# Reshaping a nanobody against the metal binding domain of Ada

The target is the metal binding domain of Ada, a bacterial DNA repair protein. The binding site centres on β-strands and their neighbouring loops, where lysines lie among hydrophobic side chains.

Target sequence: MENKSNSKLIWKLVGLNGKIYLSEIPGTIGGNKLTRIYGMLDCQVAVRAIERGGYVNNRIFFLDEKTAIAAGYRPCAACMPEQYAIWKQKS

Starting nanobody: QVQLQESGGGLVQAGGSLRLSCTTSGLTLSLYVLSWFRQAPGEEREFVGAITWDGSSTDYADSVKGRFTISRDNAKNTFYLQMNSLKTEDTAVYYCAADGVGTYRLGRDIDYWGQGTQVTVSS

Modelled complex:
Amino acid sequence: MENKSNSKLIWKLVGLNGKIYLSEIPGTIGGNKLTRIYGMLDCQVAVRAIERGGYVNNRIFFLDEKTAIAAGYRPCAACMPEQYAIWKQKS
Amino acid sequence: QVQLQESGGGLVQAGGSLRLSCTTSGLTLSLYVLSWFRQAPGEEREFVGAITWDGSSTDYADSVKGRFTISRDNAKNTFYLQMNSLKTEDTAVYYCAADGVGTYRLGRDIDYWGQGTQVTVSS
């Protein structure tokens, strides 16, 4: 439930240094700080992990894919298979 | 058991200052963004400001920006709301809150709330 309807919208994002910062611009990419995998916010694998209750402590959010890549994360093979294939060829 | 306890509320004249404290127990602080909300009679609870656990990032509601400052003392598990240049419109019950870092939007799914402390600004 939202608090006051005219409250400022703020998001909890992770920057290049791995630290949480408060942003007035929404992020577009989710990540797992334990596995260092990034993916879509609605990734089915991530959603199921959250539903099981063990994932939330490791869940983070990035402004964009560039930020996630620069922070050392690799793409999720499930929700971002083309990006994953490119990443795997380079490793 | 997680607890958040506010203190420092009271009666103050317009133009005055007041400092609220929120003492936390039972929290792994690095897992939370700490924030202040307030609720005036007949109004919905509104965001006042927030601080990351290491103090490196803050944000404030436009109505209090420049007048209110959040700070923290991790050794005491306490964070503060310094309120300066108080206005009668700042009269409200003030709540501290712990907002888990694993949820996307600040303030949408607050994990823990304090009980609140009354601040009354008289003209």

Numbering runs sequentially along each chain rather than following an antibody scheme. All structures here are models, and every binding outcome is a prediction drawn from them, not a measurement.

At the start, the nanobody's CDR3 runs along the target from Leu9 to Lys12, pairing backbone to backbone and surrounding that lysine with polar groups. CDR2 covers target Lys19 to Leu22, while binder Asp59 and Asp62 form salt bridges with target Lys8. Each variant is built on the parent sequence, meaning the best design so far, and compared with it.

## 1. p.Asp99Trp/p.Gly102Ala/p.Tyr104Ile

With these three CDR3 changes, predicted affinity is much lower. In the parent sequence, Asp99 forms a salt bridge with target Lys12, Gly102 only grazes the surface, and Tyr104 rests against target Trp11, Gly27 and Phe61. The variant cannot be placed reliably. Trading the lysine's charge partner for a bulky indole is a plausible cost, but the changes cannot be separated.

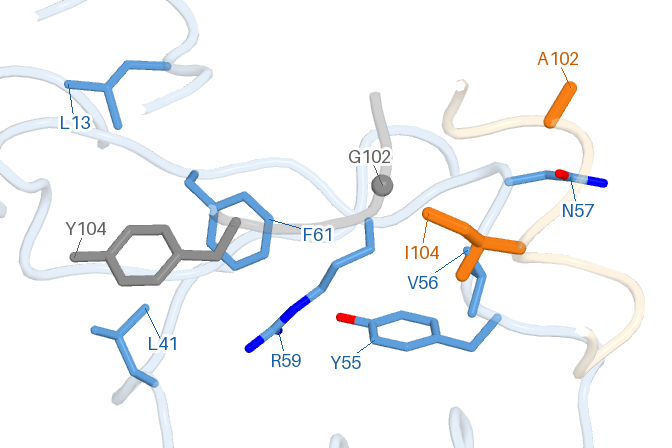
Binder changes p.Tyr104Ile and p.Gly102Ala are laid onto the parent pose near target Leu41, Val56 and Phe61, with old side chains gray, new ones orange and target residues blue. These views use one predicted model apiece and draw its polar contacts as dashes; the text goes by what most predictions agree on, which may be fewer bonds.

## 2. p.Ser57Thr/p.Tyr104Asp

This pair is predicted to be very damaging. Ser57, in CDR2, normally lies against target Tyr21 and hydrogen bonds to the backbone of target Leu22. No dependable pose emerges, so I can only infer that threonine crowds that spot, or that a carboxylate at binder position 104 sits badly beside the target's aromatic rings.

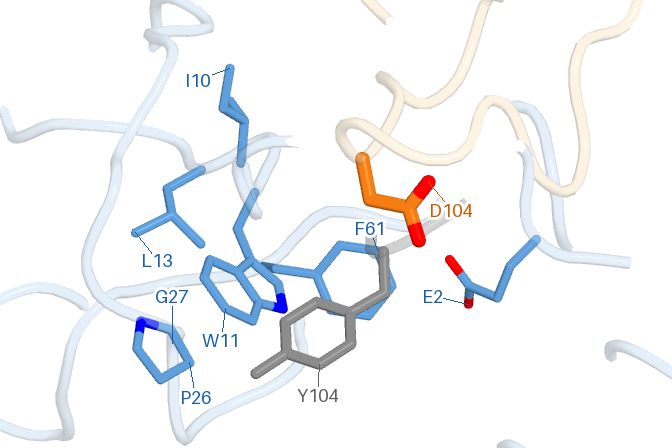
The change p.Tyr104Asp is overlaid on the parent pose beside target Trp11, Gly27 and Phe61.

## 3. p.Gly102Phe

This variant is predicted to bind better and becomes the parent sequence. Where the CDR3 glycine only brushes target Val56, Arg59 and Phe61, phenylalanine lies against target Lys33, Asn57, Asn58 and Arg59. These are polar residues, but their methylenes and flat amide and guanidinium groups make good surfaces for a ring. The added coverage apparently outweighs binder Tyr104 losing its packing against target Gly27.

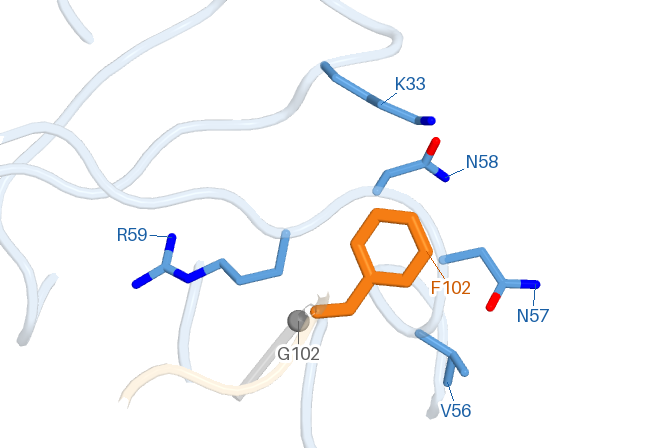
The change p.Gly102Phe is shown with target Lys33 and Val56 to Arg59.

## 4. p.Asp54Phe/p.Val101Ile/p.Leu106Val

The result is a far poorer predicted binder, with no trustworthy pose. Phenylalanine cannot keep the salt bridge from CDR2 Asp54 to target Lys19. In the parent's CDR3, Val101 touches target Ile20, and Leu106 lies against target Ile10 and Lys12. Both replacements stay hydrophobic but alter shape, so lost charge, poorer fit or both could be responsible.

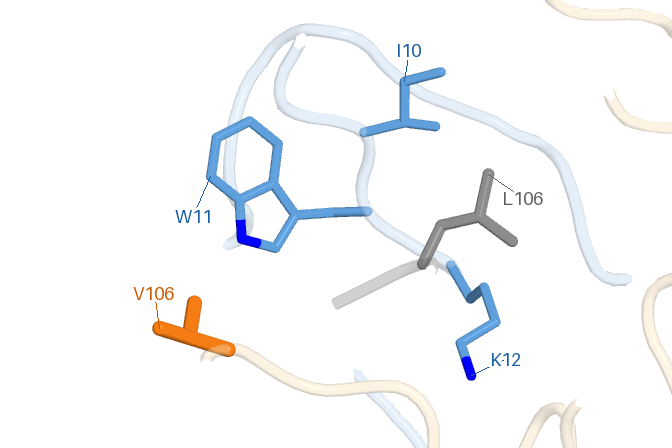
The change p.Leu106Val is placed on the parent pose next to target Ile10, Trp11 and Lys12.

## 5. p.Val101Leu/p.Phe102Asn

Predicted affinity is far lower for this pair. Binder Leu101 still reaches target Ile20, but binder Asn102 touches only target Val56, giving up the ring's broad footprint. That shrinkage is the visible suspect, although the leucine may also contribute.

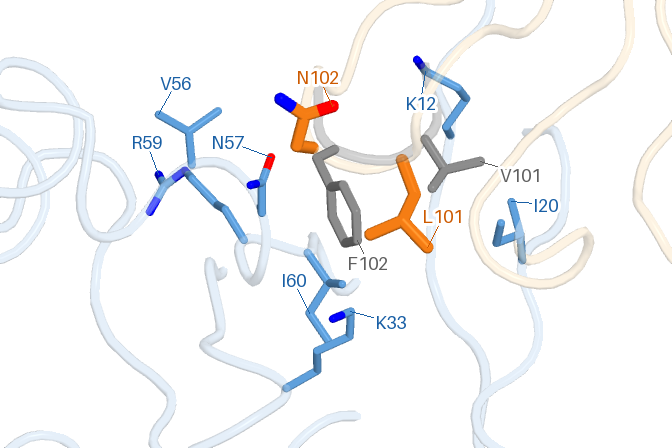
The changes p.Phe102Asn and p.Val101Leu appear with target Ile20, Lys33, Val56 and Arg59.

## 6. p.Arg105Phe

On its own, this change is predicted to be very harmful. The parent's Arg105, in CDR3, lies against target Leu9 and Trp11, so a hydrophobic ring might seem suitable, yet the variant finds no convincing pose. Arginine's flexible stem, or its positive charge near the indole, probably provides something phenylalanine cannot.

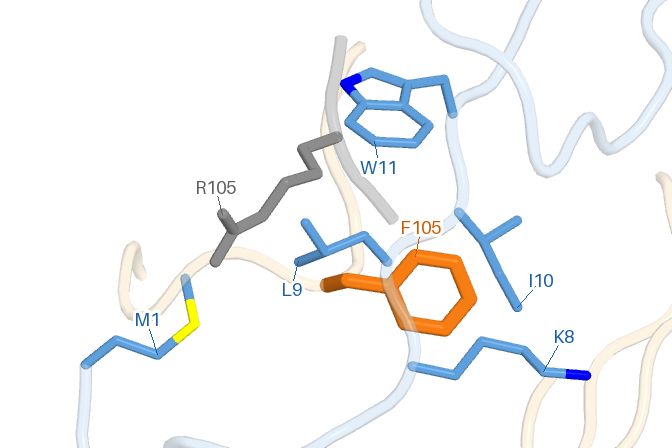
The change p.Arg105Phe is laid onto the parent pose near target Leu9 and Trp11.

## 7. p.Ala50His/p.Phe102Ile

This variant is predicted to bind much worse. Ala50, at the base of CDR2, only just reaches target Leu22, but slight contact need not mean room for histidine. Isoleucine at binder position 102 also lacks the flat face that the parent presents to the patch around target Arg59. With the pose uncertain, either explanation remains possible.

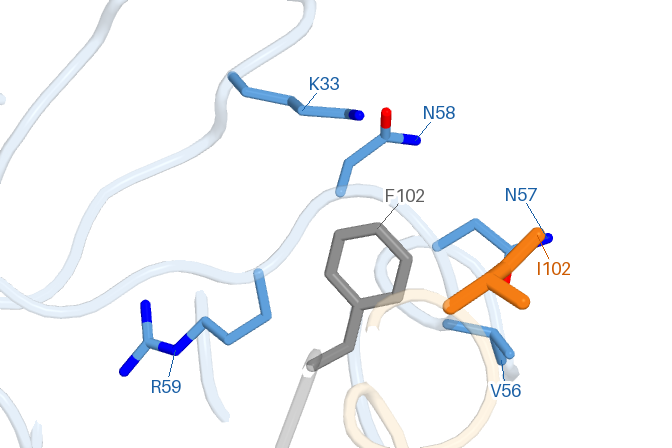
The change p.Phe102Ile is superimposed on the parent pose by target Lys33, Asn57 and Arg59.

## 8. p.Asp99Glu/p.Tyr104Ile/p.Arg105Glu

Together these CDR3 changes are predicted to be severely damaging. They lengthen the acid paired with target Lys12, remove the ring beside target Trp11 and Phe61, and reverse the charge next to target Leu9 and Trp11. No reliable pose shows which matters most. A lysine-rich site evidently does not guarantee that a more acidic binder is favored.

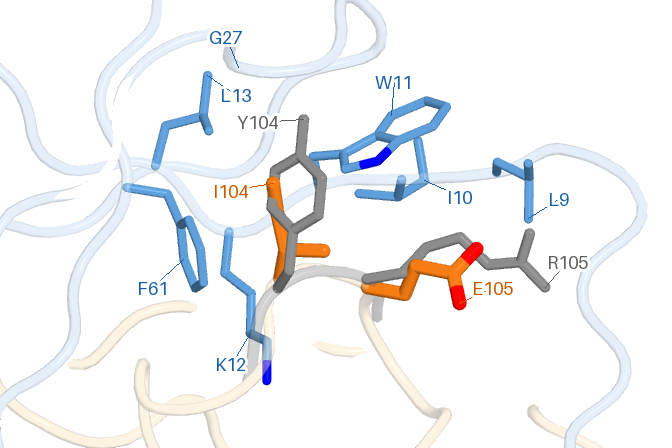
The changes p.Tyr104Ile and p.Arg105Glu are shown with target Leu9, Trp11 and Phe61.

## 9. p.Gly100Asp

Here predicted affinity is lower. This CDR3 position keeps its backbone hydrogen bond to target Lys12, but the new carboxylate gains no salt bridge. Meanwhile binder Val33 and Leu106 lose contact with that lysine, and binder Phe102 leaves target Asn58. Adding a side chain seems to disturb how the loop sits.

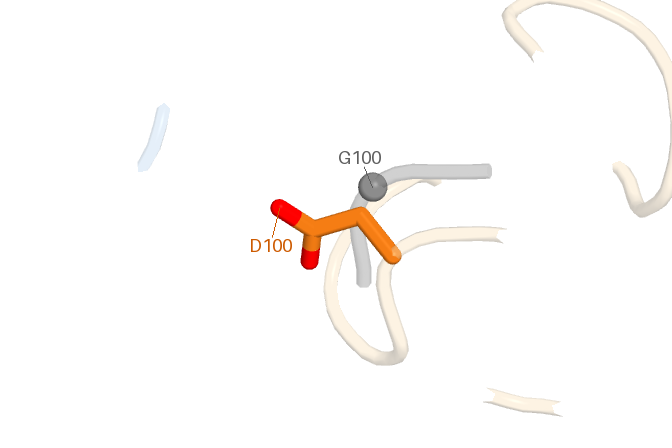
The change p.Gly100Asp is shown with no target residue near enough to draw.

## 10. p.Ala50Tyr/p.Gly107Gln

These changes give a much poorer predicted binder. In the parent sequence, Ala50 skims target Leu22 and CDR3 Gly107 skims target Met1. Such marginal contacts do not explain the drop, and the variant has no settled pose. The small residues may matter for the nanobody's own packing or loop shape.

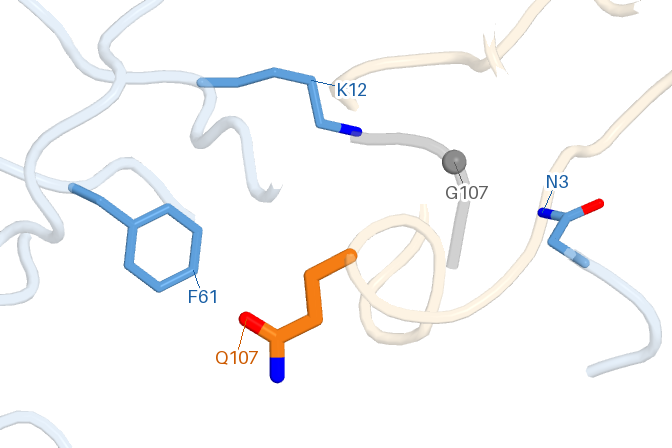
The change p.Gly107Gln is set on the parent pose with target Asn3, Lys12 and Phe61.

## 11. p.Ile51Met/p.Asp54Gln

This CDR2 pair is predicted to be strongly harmful, and its placement is unresolved. Binder Ile51 hardly meets target Leu22, whereas binder Asp54 has a salt bridge to target Lys19 that neutral glutamine cannot reproduce. Variant 4 also removes this acid, which suggests the charge matters, though neither variant isolates it.

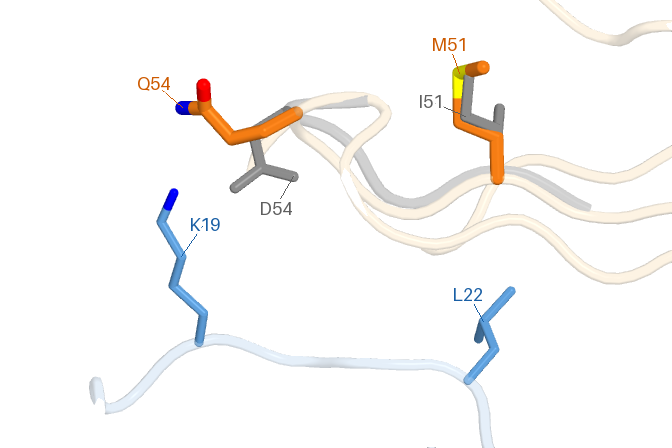
The changes p.Asp54Gln and p.Ile51Met are overlaid on the parent pose near target Lys19 and Leu22.

## 12. p.Ser56Tyr/p.Tyr104Phe

Predicted affinity is higher, and both changes enter the parent sequence. In CDR2, Ser56 scarcely reaches target Ile20, but tyrosine hydrogen bonds to target Asn17 and leans on target Lys19 and Tyr21, using both hydroxyl and ring.

Binder Phe104 gives up the hydrogen bond to the backbone of target Gly27 and instead nestles against target Gly27 and Leu41. It keeps its contacts with target Trp11 and Phe61 and its backbone pairing with target Lys12. Either change could supply the gain.

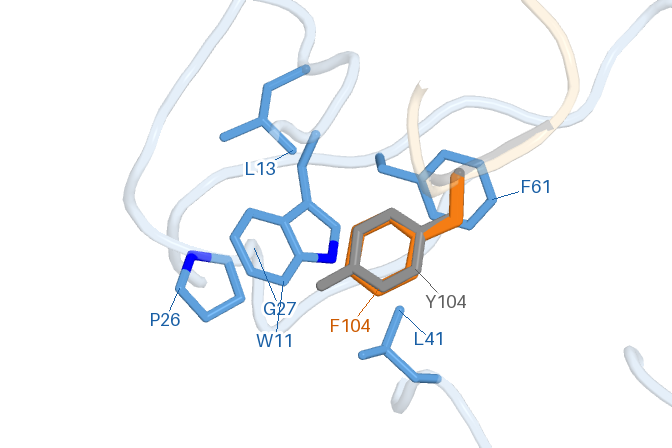
The change p.Tyr104Phe is shown among target Trp11, Gly27, Leu41 and Phe61.

## 13. p.Phe104Tyr/p.Arg108Gly

The variant is predicted to bind worse. Binder Tyr104 regains its hydrogen bond to target Gly27 but loses the packing against that residue and target Leu41. Glycine at CDR3 position 108 drops a faint contact with target Met1, while framework Arg45 picks up target Met1 and a backbone hydrogen bond with target Lys4. This fits a preference for phenylalanine over tyrosine, but removing the arginine could also account for it.

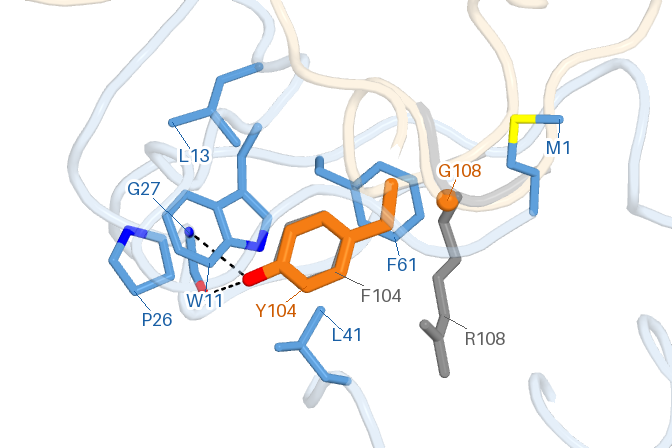
The changes p.Phe104Tyr and p.Arg108Gly appear with target Met1, Trp11, Gly27 and Leu41.

## 14. p.Asp59Glu/p.Thr103His/p.Phe104Asn

This combination is predicted to be advantageous and is carried forward as the parent sequence. Glu59, in CDR2, preserves the salt bridge to target Lys8 and the contacts with target Ile10 and Leu22. It no longer presses against target Glu24, although the like charges remain close.

In CDR3, His103 keeps the backbone hydrogen bond to target Lys12 but loses threonine's side-chain bond. Binder Asn104 retains the backbone pairing with that lysine and still touches target Phe61, while releasing target Trp11, Gly27 and Leu41. Binder Phe102 also lets go of target Lys33 and Asn58. These contacts, mostly losses, do not explain the improvement, but they show that position 104 can do without a ring in this setting.

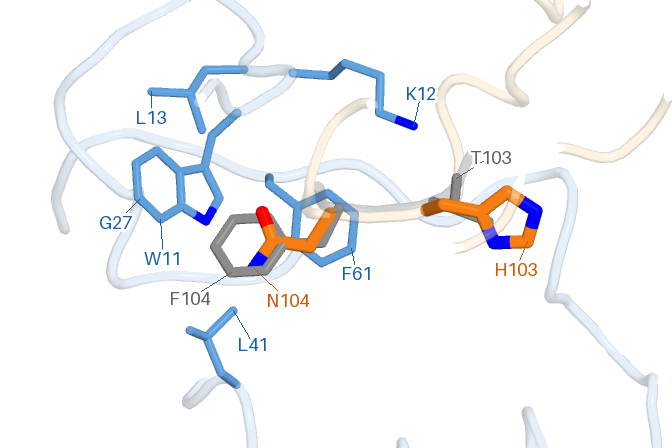
The changes p.Phe104Asn and p.Thr103His are shown with target Trp11, Lys12 and Phe61.

## 15. p.Leu106Tyr

Predicted affinity is much lower after this single CDR3 change. Like leucine, tyrosine pairs with the backbone of target Ile10 and lies against target Ile10 and Lys12. The visible loss is the packing of binder Asp99 against that lysine. The larger ring may crowd the lysine's surroundings, though the contacts shift little for so large an effect.

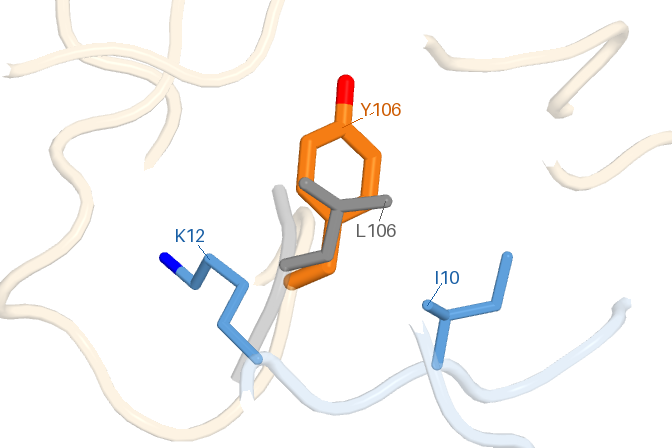
The change p.Leu106Tyr is shown beside target Ile10 and Lys12.

## 16. p.Ala50Phe/p.Val101Ile

This pair is predicted to bind far worse and yields no credible pose. Both changes add bulk, at binder position 50 near target Leu22 and at binder position 101 against target Ile20. Every variant enlarging either residue fares badly, which suggests limited room, but each also carries another change.

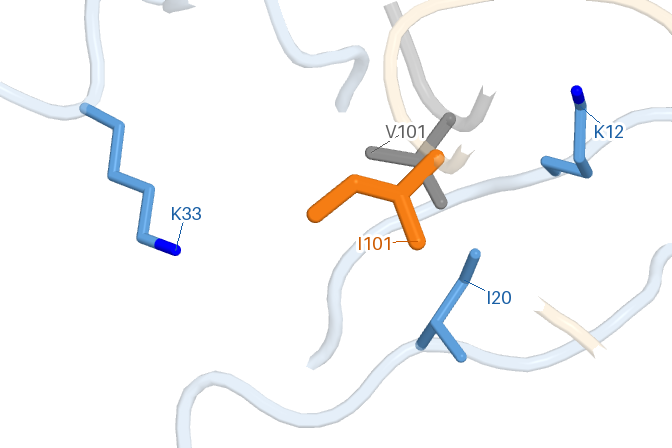
The change p.Val101Ile is laid onto the parent pose near target Lys12, Ile20 and Lys33.

## 17. p.Gly100Tyr

The change is predicted to be highly damaging. Binder Tyr100 keeps the backbone hydrogen bond to target Lys12 and adds a hydrogen bond to target Asn57, while binder Phe102 trades target Val56 for Lys33 and Ile60. However, binder Asp99 and Leu106 both lose their packing against target Lys12. As with aspartate, replacing this glycine appears to loosen the fit around the lysine, and the new contacts do not compensate.

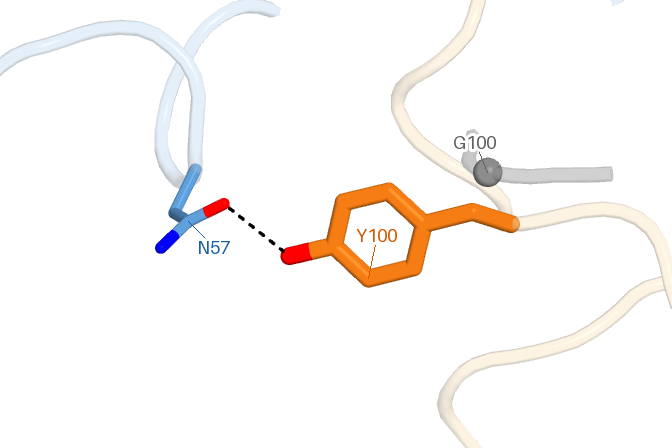
The change p.Gly100Tyr is shown with target Asn57.

## The resulting design and what the target favors

The best design is variant 14, which carries p.Ser56Tyr/p.Asp59Glu/p.Gly102Phe/p.Thr103His/p.Tyr104Asn relative to the start. It is predicted to bind far better than the starting nanobody, and its interface is modelled with confidence.

Final sequence: QVQLQESGGGLVQAGGSLRLSCTTSGLTLSLYVLSWFRQAPGEEREFVGAITWDGYSTEYADSVKGRFTISRDNAKNTFYLQMNSLKTEDTAVYYCAADGVFHNRLGRDIDYWGQGTQVTVSS

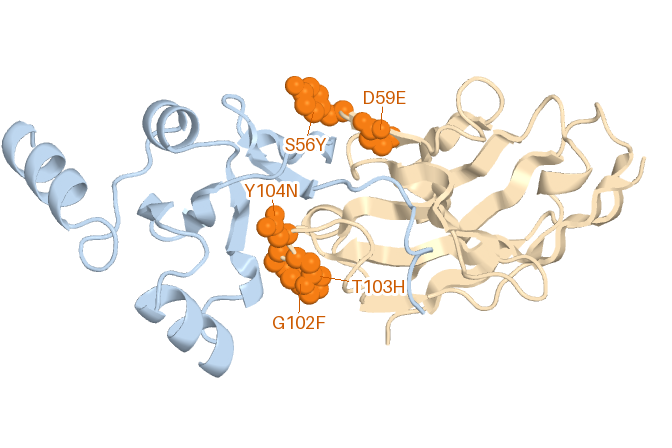
The whole final complex is shown with the target pale blue, the binder pale orange and the side chains that differ from the start as orange spheres.

The predictions favor a CDR3 that fits closely around target Lys12. Binder Asp99 supplies the opposite charge, positions 100, 103 and 104 supply backbone hydrogen bonds, and Leu106 flanks the lysine while pairing with target Ile10. Single changes support keeping glycine at 100, arginine at 105 and leucine at 106. Position 104 accepts an aromatic ring or, alongside Glu59 and His103, asparagine; variants with isoleucine or aspartate there fare poorly.

Around that core, the models favor rings that reach additional surface. Binder Phe102, near target Asn57 and Arg59, is the only gain shown in isolation, while binder Tyr56, beside target Asn17, Lys19 and Tyr21, is a likely contributor. The best design also keeps acids at binder position 54 for target Lys19 and at 59 and 62 for target Lys8.

The predictions argue against a side chain at binder position 100 and against the rings tried at 105 and 106. Less directly, they discourage neutralizing binder Asp54 or enlarging binder Ala50 and Val101. Added bulk seems most useful where it leaves the fit around target Lys12 intact.